Side-chain swaps in a minibinder for a cyanobacterial acetyltransferase

How can a small helical protein grip a surface where greasy side chains lie among acids and bases? Burying the first sheds water favorably, while burying the others is costly unless they find polar partners. That is the problem posed by this patch of strands and loops on [ribosomal protein bS18]-alanine N-acetyltransferase from Cyanophyceae. All structures and binding outcomes here are computed, and none is measured.

Target sequence: MSLTTIKLQPLTEKHLSEVIELDQICFGGLWSLDGYKREIESPNSTLLIITTDIKNEEKIIGLGCFWAIVEEAHVTILAIHPDFQRQGLGKMLLEELLTQAKEKGLERATLEVSEHNQSAIALYEKFGFALAGRRKKYYQATGADALIFWKKLT

Starting binder, 64 residues: MSLFEKFKGFSPEELETYFDRQIMRFLGMLAKEYGITDEQYEEIMEKLIEFYEEFIEEYFKEQQ

Modelled complex:
């Protein structure tokens, strides 16, 4: 898929209708409209989107979020629209999230991922995340384990 | 500074996420360093989850 313009920017209220669409596509409805609105205004949340221009209209093709909790960045969302995957966008989004986590003085980052998501696991290991825990049969629909990864930021 | 002061300003969901990750990190260390069995892993996990769920419930009950 050829991309003509890529922008990485904060999610704002003008993006709400489109981010709900992306959420539905990627997660089947992870957060409600009010949920995203609260995250935009939350001092604990860093909420970023990747956009591109398609037919002269801005389209959201990526969504990333971490919560700053005490000294840690808890990555809660890292999603790329299925039609735009495998083009380095996940790497770009994760890199910016971790950059902002470091700028906030956070000491560690953590995330969870399905054991079946080998491309995401490879990405996280490339960024220096290490497997630190496992929650067996966490994903009830598939029976898959959740893998817990940690990375020092300092 | 008290432990409770560190948690002011976070939602129940945020605190749940935080404690879950501490538990998983601790269990990972136990499995790696001490070779606990799968049964021990599950048992310890369940008890720790029960503990933090009770903590969060009581913490936010006092905020009402």
């Amino acid at each position: 898929m050829s991309l003509t313009t890529i922008k990485l920017q904060p999610l704002t209220e003008k993006h709400l209708s489109e981010v709900i669409e992306l959420d539905q596509i990627c997660f089947g409805g992870l957060w409600s409209l009010d949920g995203y609105k609260r995250e935009i205004e939350s001092p604990n949340s860093t909420l970023l989107i990747i956009t591109t221009d398609i037919k002269n209209e801005e389209k959201i093709i990526g969504l990333g979020c971490f919560w700053a909790i005490v000294e840690e960045a808890h990555v809660t969302i890292l999603a790329i629209h299925p039609d735009f995957q495998r083009q380095g966008l996940g790497k770009m989004l994760l890199e910016e999230l971790l950059t902002q986590a470091k700028e906030k003085g956070l000491e560690r980052a953590t995330l969870e991922v399905s054991e079946h998501n080998q491309s995401a696991i490879a990405l996280y290991e490339k960024f220096g995340f290490a497997l630190a825990g496992r929650r067996k049969k966490y994903y009830q629909a598939t029976g898959a384990d959740a893998l817990i990864f940690w990375k020092k930021l300092t | 500074m008290s432990l409770f002061e560190k948690f002011k300003g976070f939602s129940p969901e945020e605190l749940e996420t935080y404690f879950d990750r501490q538990i998983m990190r601790f269990l990972g260390m136990l499995a790696k360093e001490y070779g606990i069995t799968d049964e021990q892993y599950e048992e310890i996990m369940e008890k720790l989850i029960e503990f933090y769920e009770e903590f969060i419930e009581e913490y936010f009950k006092e905020q009402q």

Each candidate carries two swaps in the binder and is compared with the reference, the best design so far. Residues belong to the binder unless marked as the target's.

1. What follows from Phe10→Met, in the loop after helix 1, with Glu42→Met in helix 3? Predicted affinity decreases. In the reference, Phe10 rests against target Asn44, Ile69 and Val70, while Glu42 only grazes target Lys136. The candidate cannot be placed reliably, so its contacts offer no explanation.

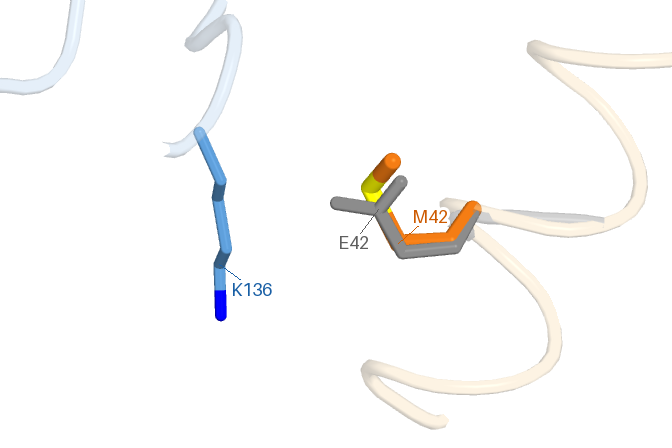
Glu42→Met near target Lys136, with the candidate overlaid on the reference pose, the old side chain gray, the new one orange and target residues blue. Here and below, any dashes link polar atoms that lie close in one sampled model; only those that persist from model to model count as bonds in the text.

2. How do Glu14→Met and Arg25→Lys, both in helix 2, fare? Predicted affinity increases, and both are kept. Met14 gives up glutamate's hydrogen bond to target Asn44 but lies against that residue, Trp67 and Ile69, a largely nonpolar patch that plausibly prefers an uncharged partner. Lys25, like arginine, touches target Trp150 near the positive Arg108.

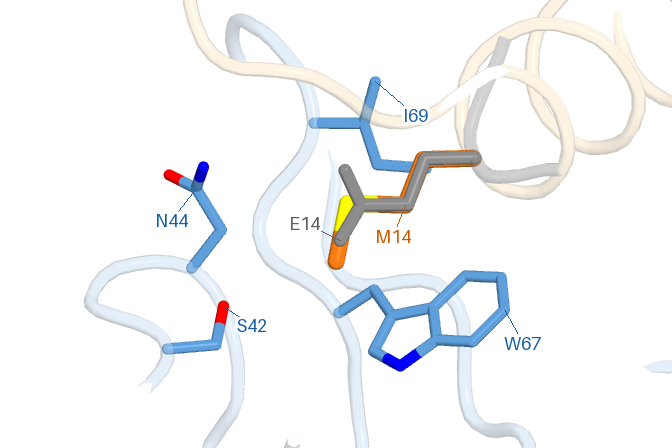
Glu14→Met among target Ser42, Asn44, Trp67 and Ile69.

3. What about Tyr18→Arg in helix 2 with Ile49→Asp in helix 3? Predicted affinity decreases. Arg18 forms salt bridges with target Glu71 and Glu72 and a hydrogen bond to the Ile69 backbone, but loses tyrosine's contact with His74. Asp49 turns a glancing contact with target Arg135 into a salt bridge. These ion pairs may not repay the cost of stripping water from their charges.

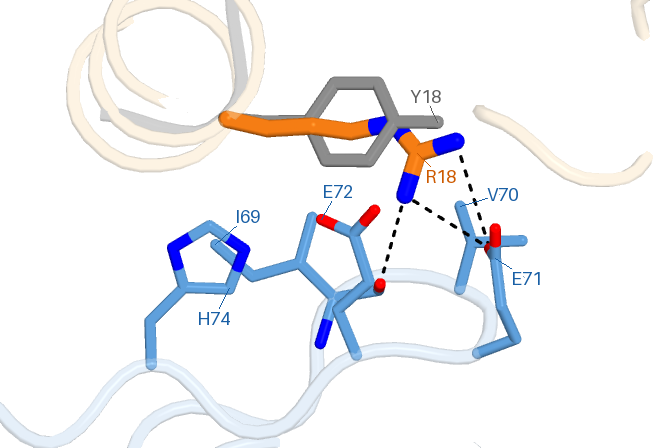
Tyr18→Arg beside target Ile69, Val70, Glu71, Glu72 and His74.

4. What happens with Lys6→Tyr in helix 1 and Lys25→Leu? The pair decreases predicted affinity. Tyr6 still touches target Val70, and Leu25 keeps target Trp150 while ending the charge repulsion with Arg108. Elsewhere, Phe10 loses target Val70 and Arg21 loses target Trp150, which may outweigh that relief.

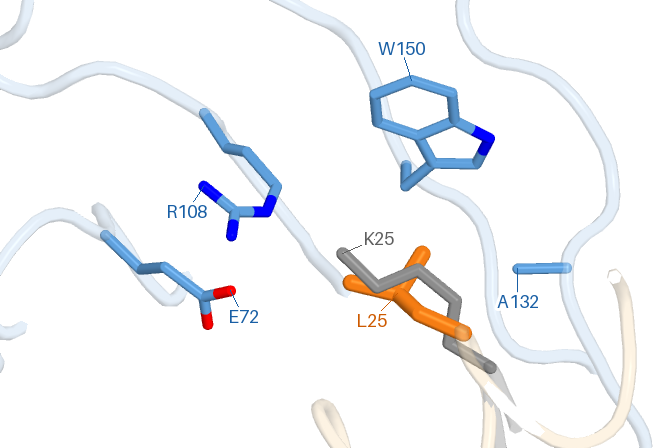
Lys25→Leu near target Glu72, Arg108, Ala132 and Trp150.

5. How does the binder respond to Phe7→Val in helix 1 with Tyr18→Leu? Predicted affinity decreases sharply. Val7 hardly reaches target Val70, which the phenylalanine covered. Leu18 keeps target Ile69 and His74 but loses Val70 and Glu72. With Phe10 also slipping off, uncovering target Val70 is a likely cause.

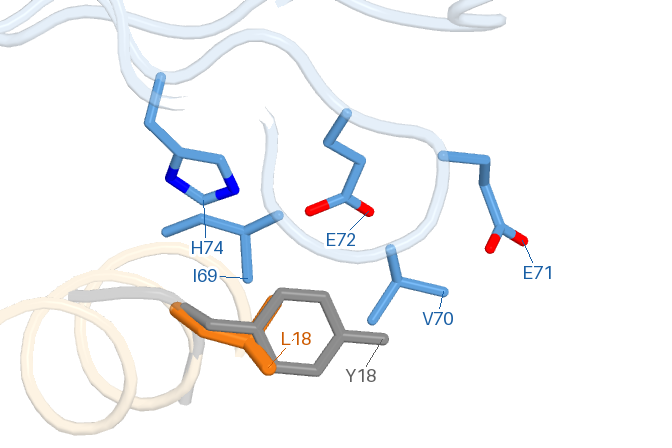
Tyr18→Leu beside target Ile69, Val70, Glu71, Glu72 and His74.

6. Where do Phe10→Tyr and, in helix 2, Gln22→Arg lead? They increase predicted affinity and enter the reference. Tyr10 stays against target Asn44 and Ile69 and adds a hydrogen bond to the Val70 backbone. Arg22 replaces a hydrogen bond to target Glu72 with a salt bridge and leans on Trp150, despite nearby Arg108. Either swap could supply the gain.

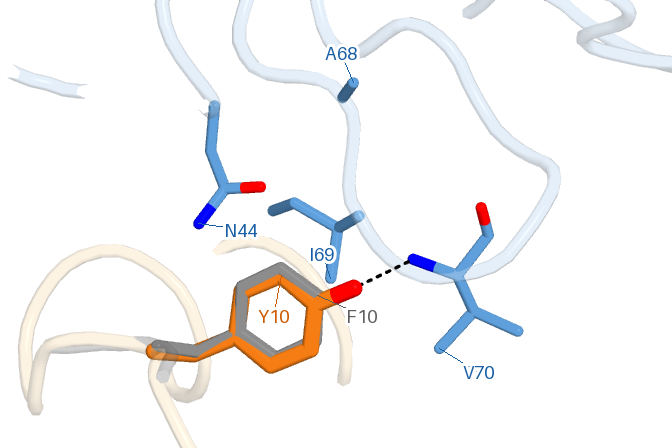
Phe10→Tyr beside target Asn44, Ala68, Ile69 and Val70.

7. What is the effect of Asp20→Ala with Lys25→Glu, both in helix 2? Predicted affinity decreases. Ala20 escapes the repulsion of target Glu112 but forfeits a salt bridge to Arg135. Glu25 gains one with target Arg108 and still touches Ala132 and Trp150. The two bridges may not be worth the same.

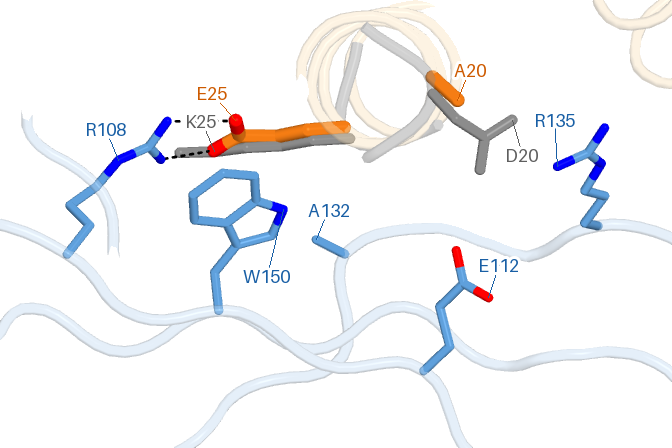
Lys25→Glu and Asp20→Ala with target Arg108, Glu112, Ala132, Arg135 and Trp150.

8. What comes of Asp38→Lys with Glu42→Met in helix 3? There is a large decrease in predicted affinity. Asp38 makes a salt bridge with target Lys136, and Glu42 lies against the same lysine, but neither replacement holds a stable contact. Trading two acids for a base and a neutral chain probably suits this positive loop poorly.

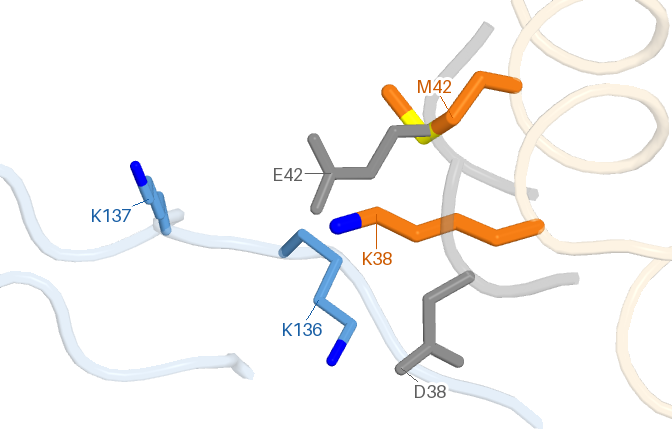
Glu42→Met and Asp38→Lys near target Lys136 and Lys137.

9. How does Lys6→Phe fare alongside Tyr41→Asp in helix 3? Predicted affinity decreases. Phe6 preserves the contact with target Val70. Tyr41 hydrogen-bonds to the backbone of target Arg134 and rests on that residue and Lys136, whereas Asp41 makes no lasting contact. Aspartate is probably too short, however suitable its charge.

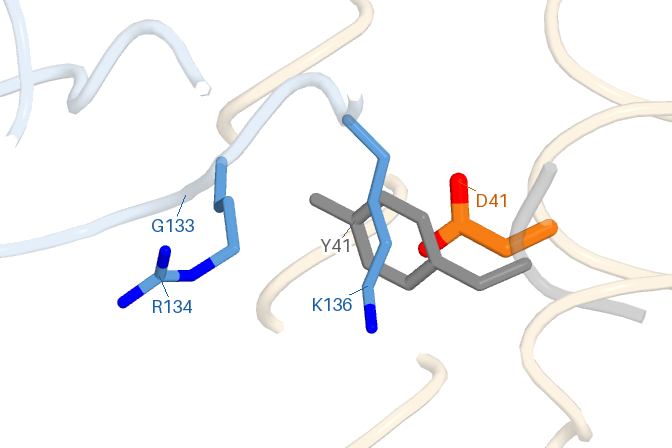
Tyr41→Asp near target Gly133, Arg134 and Lys136.

10. What if Glu13→Gln in helix 2 accompanies Lys25→Glu? Predicted affinity is essentially unchanged, so the reference stays. Gln13 touches target Trp67 as glutamate does, and Glu25 again pairs with target Arg108. Since Glu25 is tolerated here, Asp20→Ala becomes the likelier cause of the decrease in candidate 7.

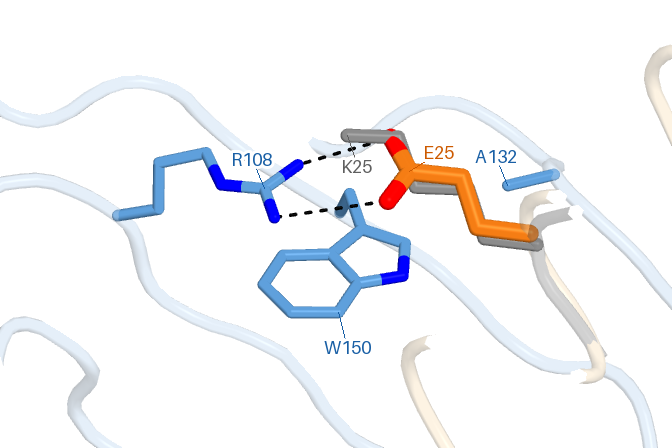
Lys25→Glu near target Arg108, Ala132 and Trp150.

11. What results from Tyr10→Ile with Tyr18→Gln? Predicted affinity decreases steeply. Ile10 keeps target Asn44 and Ile69 but cannot hydrogen-bond to the Val70 backbone as tyrosine does. Gln18 gains hydrogen bonds to target Glu72 and the Ile69 backbone, yet leaves Val70, as does Lys6. As in candidate 5, a large loss accompanies retreat from this valine.

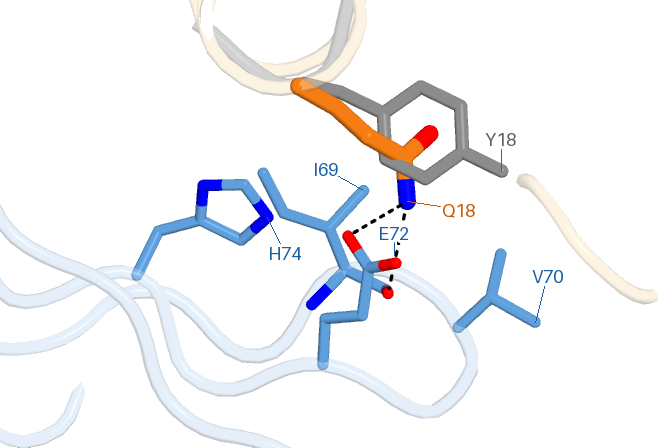
Tyr18→Gln beside target Ile69, Val70, Glu72 and His74.

12. And Tyr10→Asp with Met14→Phe? Predicted affinity decreases greatly. Both original residues lie against target Asn44 and Ile69, and Met14 also meets Trp67. No dependable pose emerges for the candidate, so a charge beside nonpolar surface and a rigid ring crowding the patch are only possible explanations.

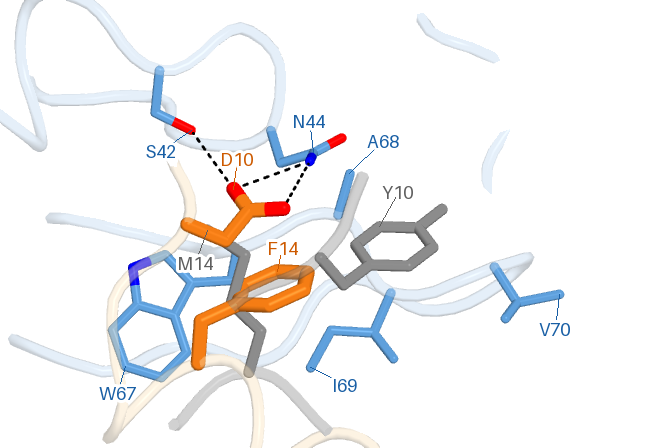
Met14→Phe and Tyr10→Asp with target Ser42, Asn44, Trp67, Ala68, Ile69 and Val70.

13. What do Met24→Val in helix 2 and Tyr41→Arg do? They leave predicted affinity about level and are not kept. Val24 retains target Arg135 and Ile148 and adds Gly133 and Arg134. Arg41 is long enough to keep the hydrogen bond to the target Arg134 backbone, though tyrosine's packing and Asp38's salt bridge go. Gains and losses may cancel.

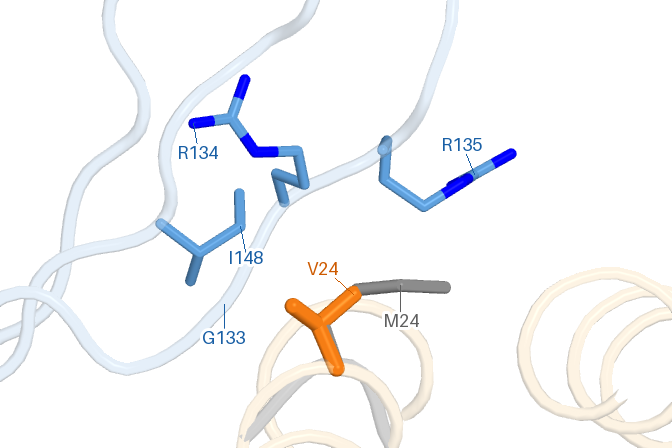
Met24→Val among target Gly133, Arg134, Arg135 and Ile148.

14. How does Tyr10→Phe work out with Met29→Ile in helix 2? Predicted affinity decreases. Phe10 covers target Asn44, Ile69 and Val70 but lacks the hydroxyl for the backbone hydrogen bond. Ile29 loses methionine's faint touch on target Ala132, and Lys25 loses that alanine too. A useful hydroxyl would fit candidate 6, although neither comparison isolates it.

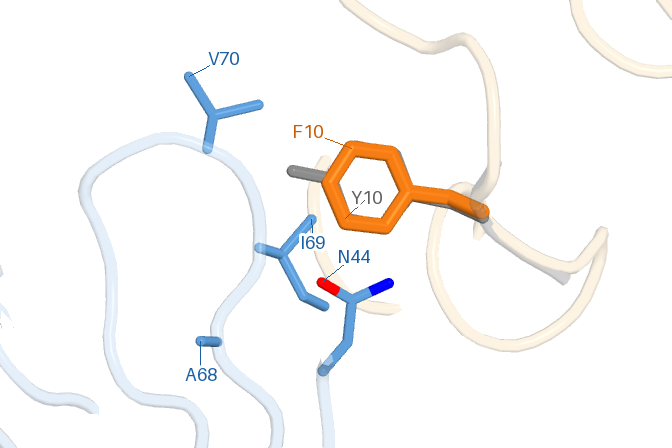
Tyr10→Phe beside target Asn44, Ala68, Ile69 and Val70.

15. What is the outcome of Lys6→Glu with Met24→Gln? A decrease in predicted affinity follows. Glu6 lets go of target Val70. Gln24 keeps methionine's contacts with target Arg135 and Ile148, but sets a polar amide there without gaining a hydrogen bond to the target. Either change could be costly.

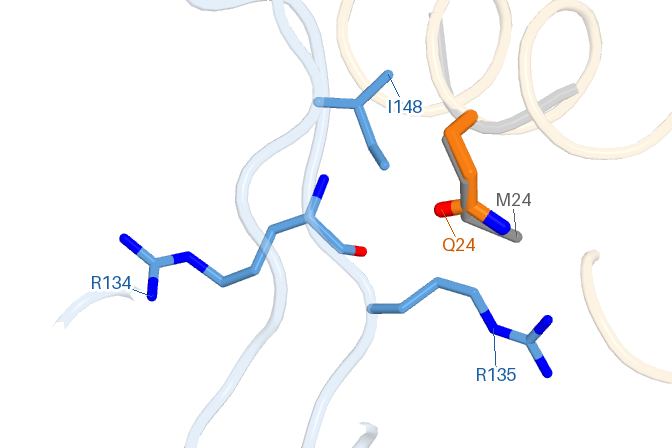
Met24→Gln near target Arg134, Arg135 and Ile148.

16. How do Arg21→Lys in helix 2 and Tyr52→Phe in helix 3 compare with the reference? Predicted affinity holds roughly steady, and neither is adopted. Lys21 occupies arginine's place among target His74, Thr110, Leu111 and Ile148, exchanging hydrogen bonds to the Val75 and Thr110 backbones for a salt bridge with Glu112, apparently an even trade. Phe52 loses only a marginal contact with target Arg135.

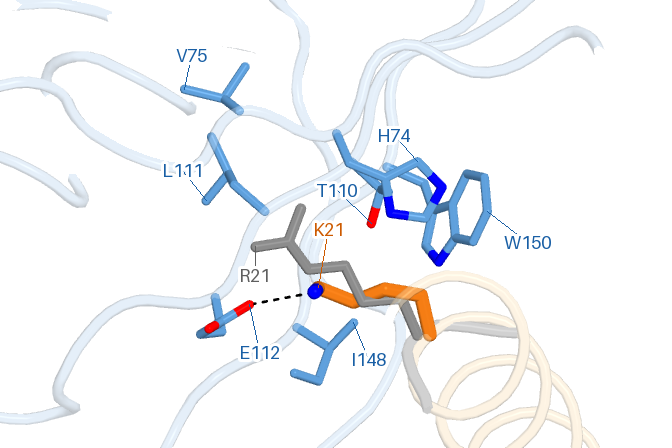
Arg21→Lys among target His74, Val75, Thr110, Leu111, Glu112, Ile148 and Trp150.

17. What happens with Arg21→His and, in helix 3, Met45→Gln? Predicted affinity increases, making this the reference. His21 gives up arginine's backbone bonds but hydrogen-bonds to target Thr110 and Glu112 and nestles against His74, Leu111, Ile148 and Trp150. A compact polar ring seems suited to this mixed pocket. Gln45 keeps methionine's contact with target Arg135 and adds a hydrogen bond to the Lys136 backbone, while Glu42 gains a salt bridge to target Lys137. The credit cannot be divided between the swaps.

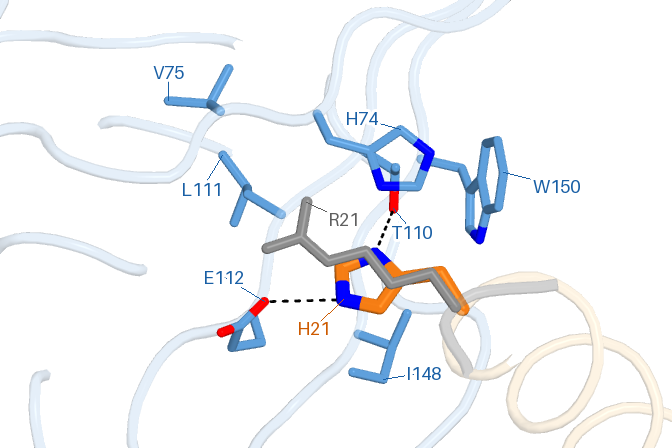
Arg21→His among target His74, Val75, Thr110, Leu111, Glu112, Ile148 and Trp150.

18. What about Met24→Val with Gly28→Gln, also in helix 2? Predicted affinity decreases markedly. Val24 keeps methionine's contacts and adds target Gly133. Gln28 presses on target Ala132 and Gly133, which glycine only skims, while Arg22 loses target Trp150, Lys25 loses Ala132 and Asp38 loses its bridge to Lys136. Val24 is tolerated in candidate 13, on an earlier reference, so crowding by Gln28 is the stronger suspect.

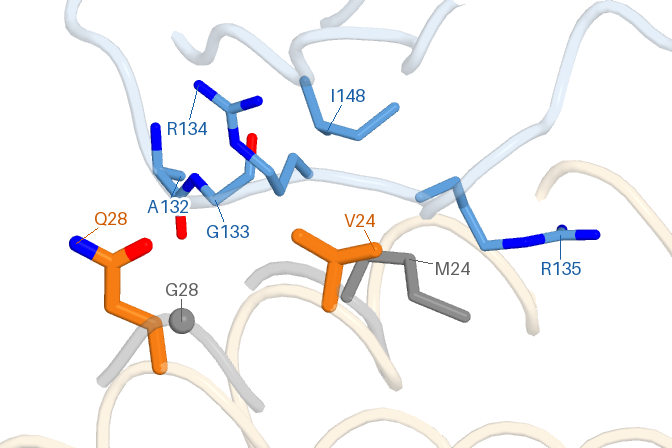
Met24→Val and Gly28→Gln with target Ala132, Gly133, Arg134, Arg135 and Ile148.

19. How do Thr17→Gln in helix 2 and Lys25→Val fare? Predicted affinity decreases. Gln17 retains threonine's contacts with target Trp67 and His74, reaches Ile69 and adds a hydrogen bond to Glu112. The shorter Val25 keeps target Ala132 but loses Trp150, as do His21 and Arg22. Exposing that tryptophan may cost more than the new bond returns.

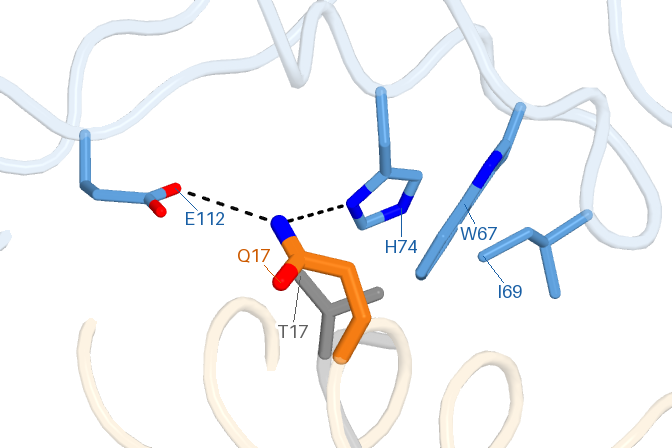
Thr17→Gln near target Trp67, Ile69, His74 and Glu112.

The best design overall is candidate 17, which carries Phe10→Tyr, Glu14→Met, Arg21→His, Gln22→Arg, Arg25→Lys and Met45→Gln. Its interface is modelled with confidence, and its predicted affinity is far above that of the starting binder.

Final sequence: MSLFEKFKGYSPEMLETYFDHRIMKFLGMLAKEYGITDEQYEEIQEKLIEFYEEFIEEYFKEQQ

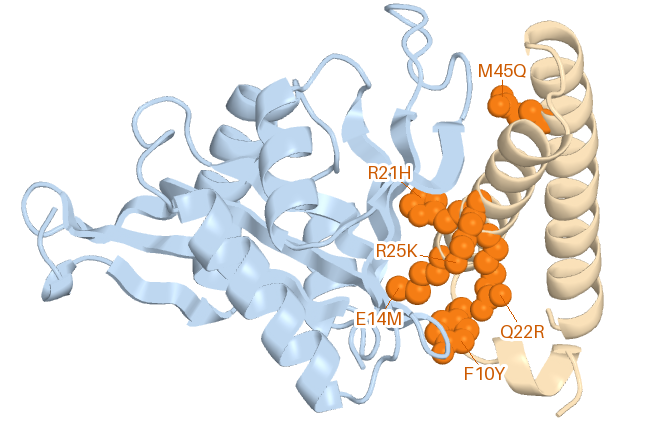
The final complex, with the target pale blue, the binder pale orange and side chains that differ from the start shown as orange spheres.

What does this target want from a binder? Because the swaps come in pairs, preferences at single positions remain inferences. Over target Trp67, Ile69 and Val70, the predictions favor broad cover: aromatic rings at binder positions 7, 10 and 18, with tyrosine at the latter two, and a flexible nonpolar chain at 14. In the center, they favor histidine at 21 for target Thr110 and Glu112, arginine at 22 for Glu72, a nonpolar residue at 24 for Ile148, and a chain at 25 long enough to reach Trp150. Along target Arg134 to Lys137, they favor acids at binder positions 20, 38 and 42, and side chains that can hydrogen-bond to the target backbone at 41 and 45.

The predictions weigh against uncovering target Val70 or Trp150, removing the acids that face its basic stretch, adding bulk at binder position 28, and giving up aromatic packing for extra salt bridges or hydrogen bonds.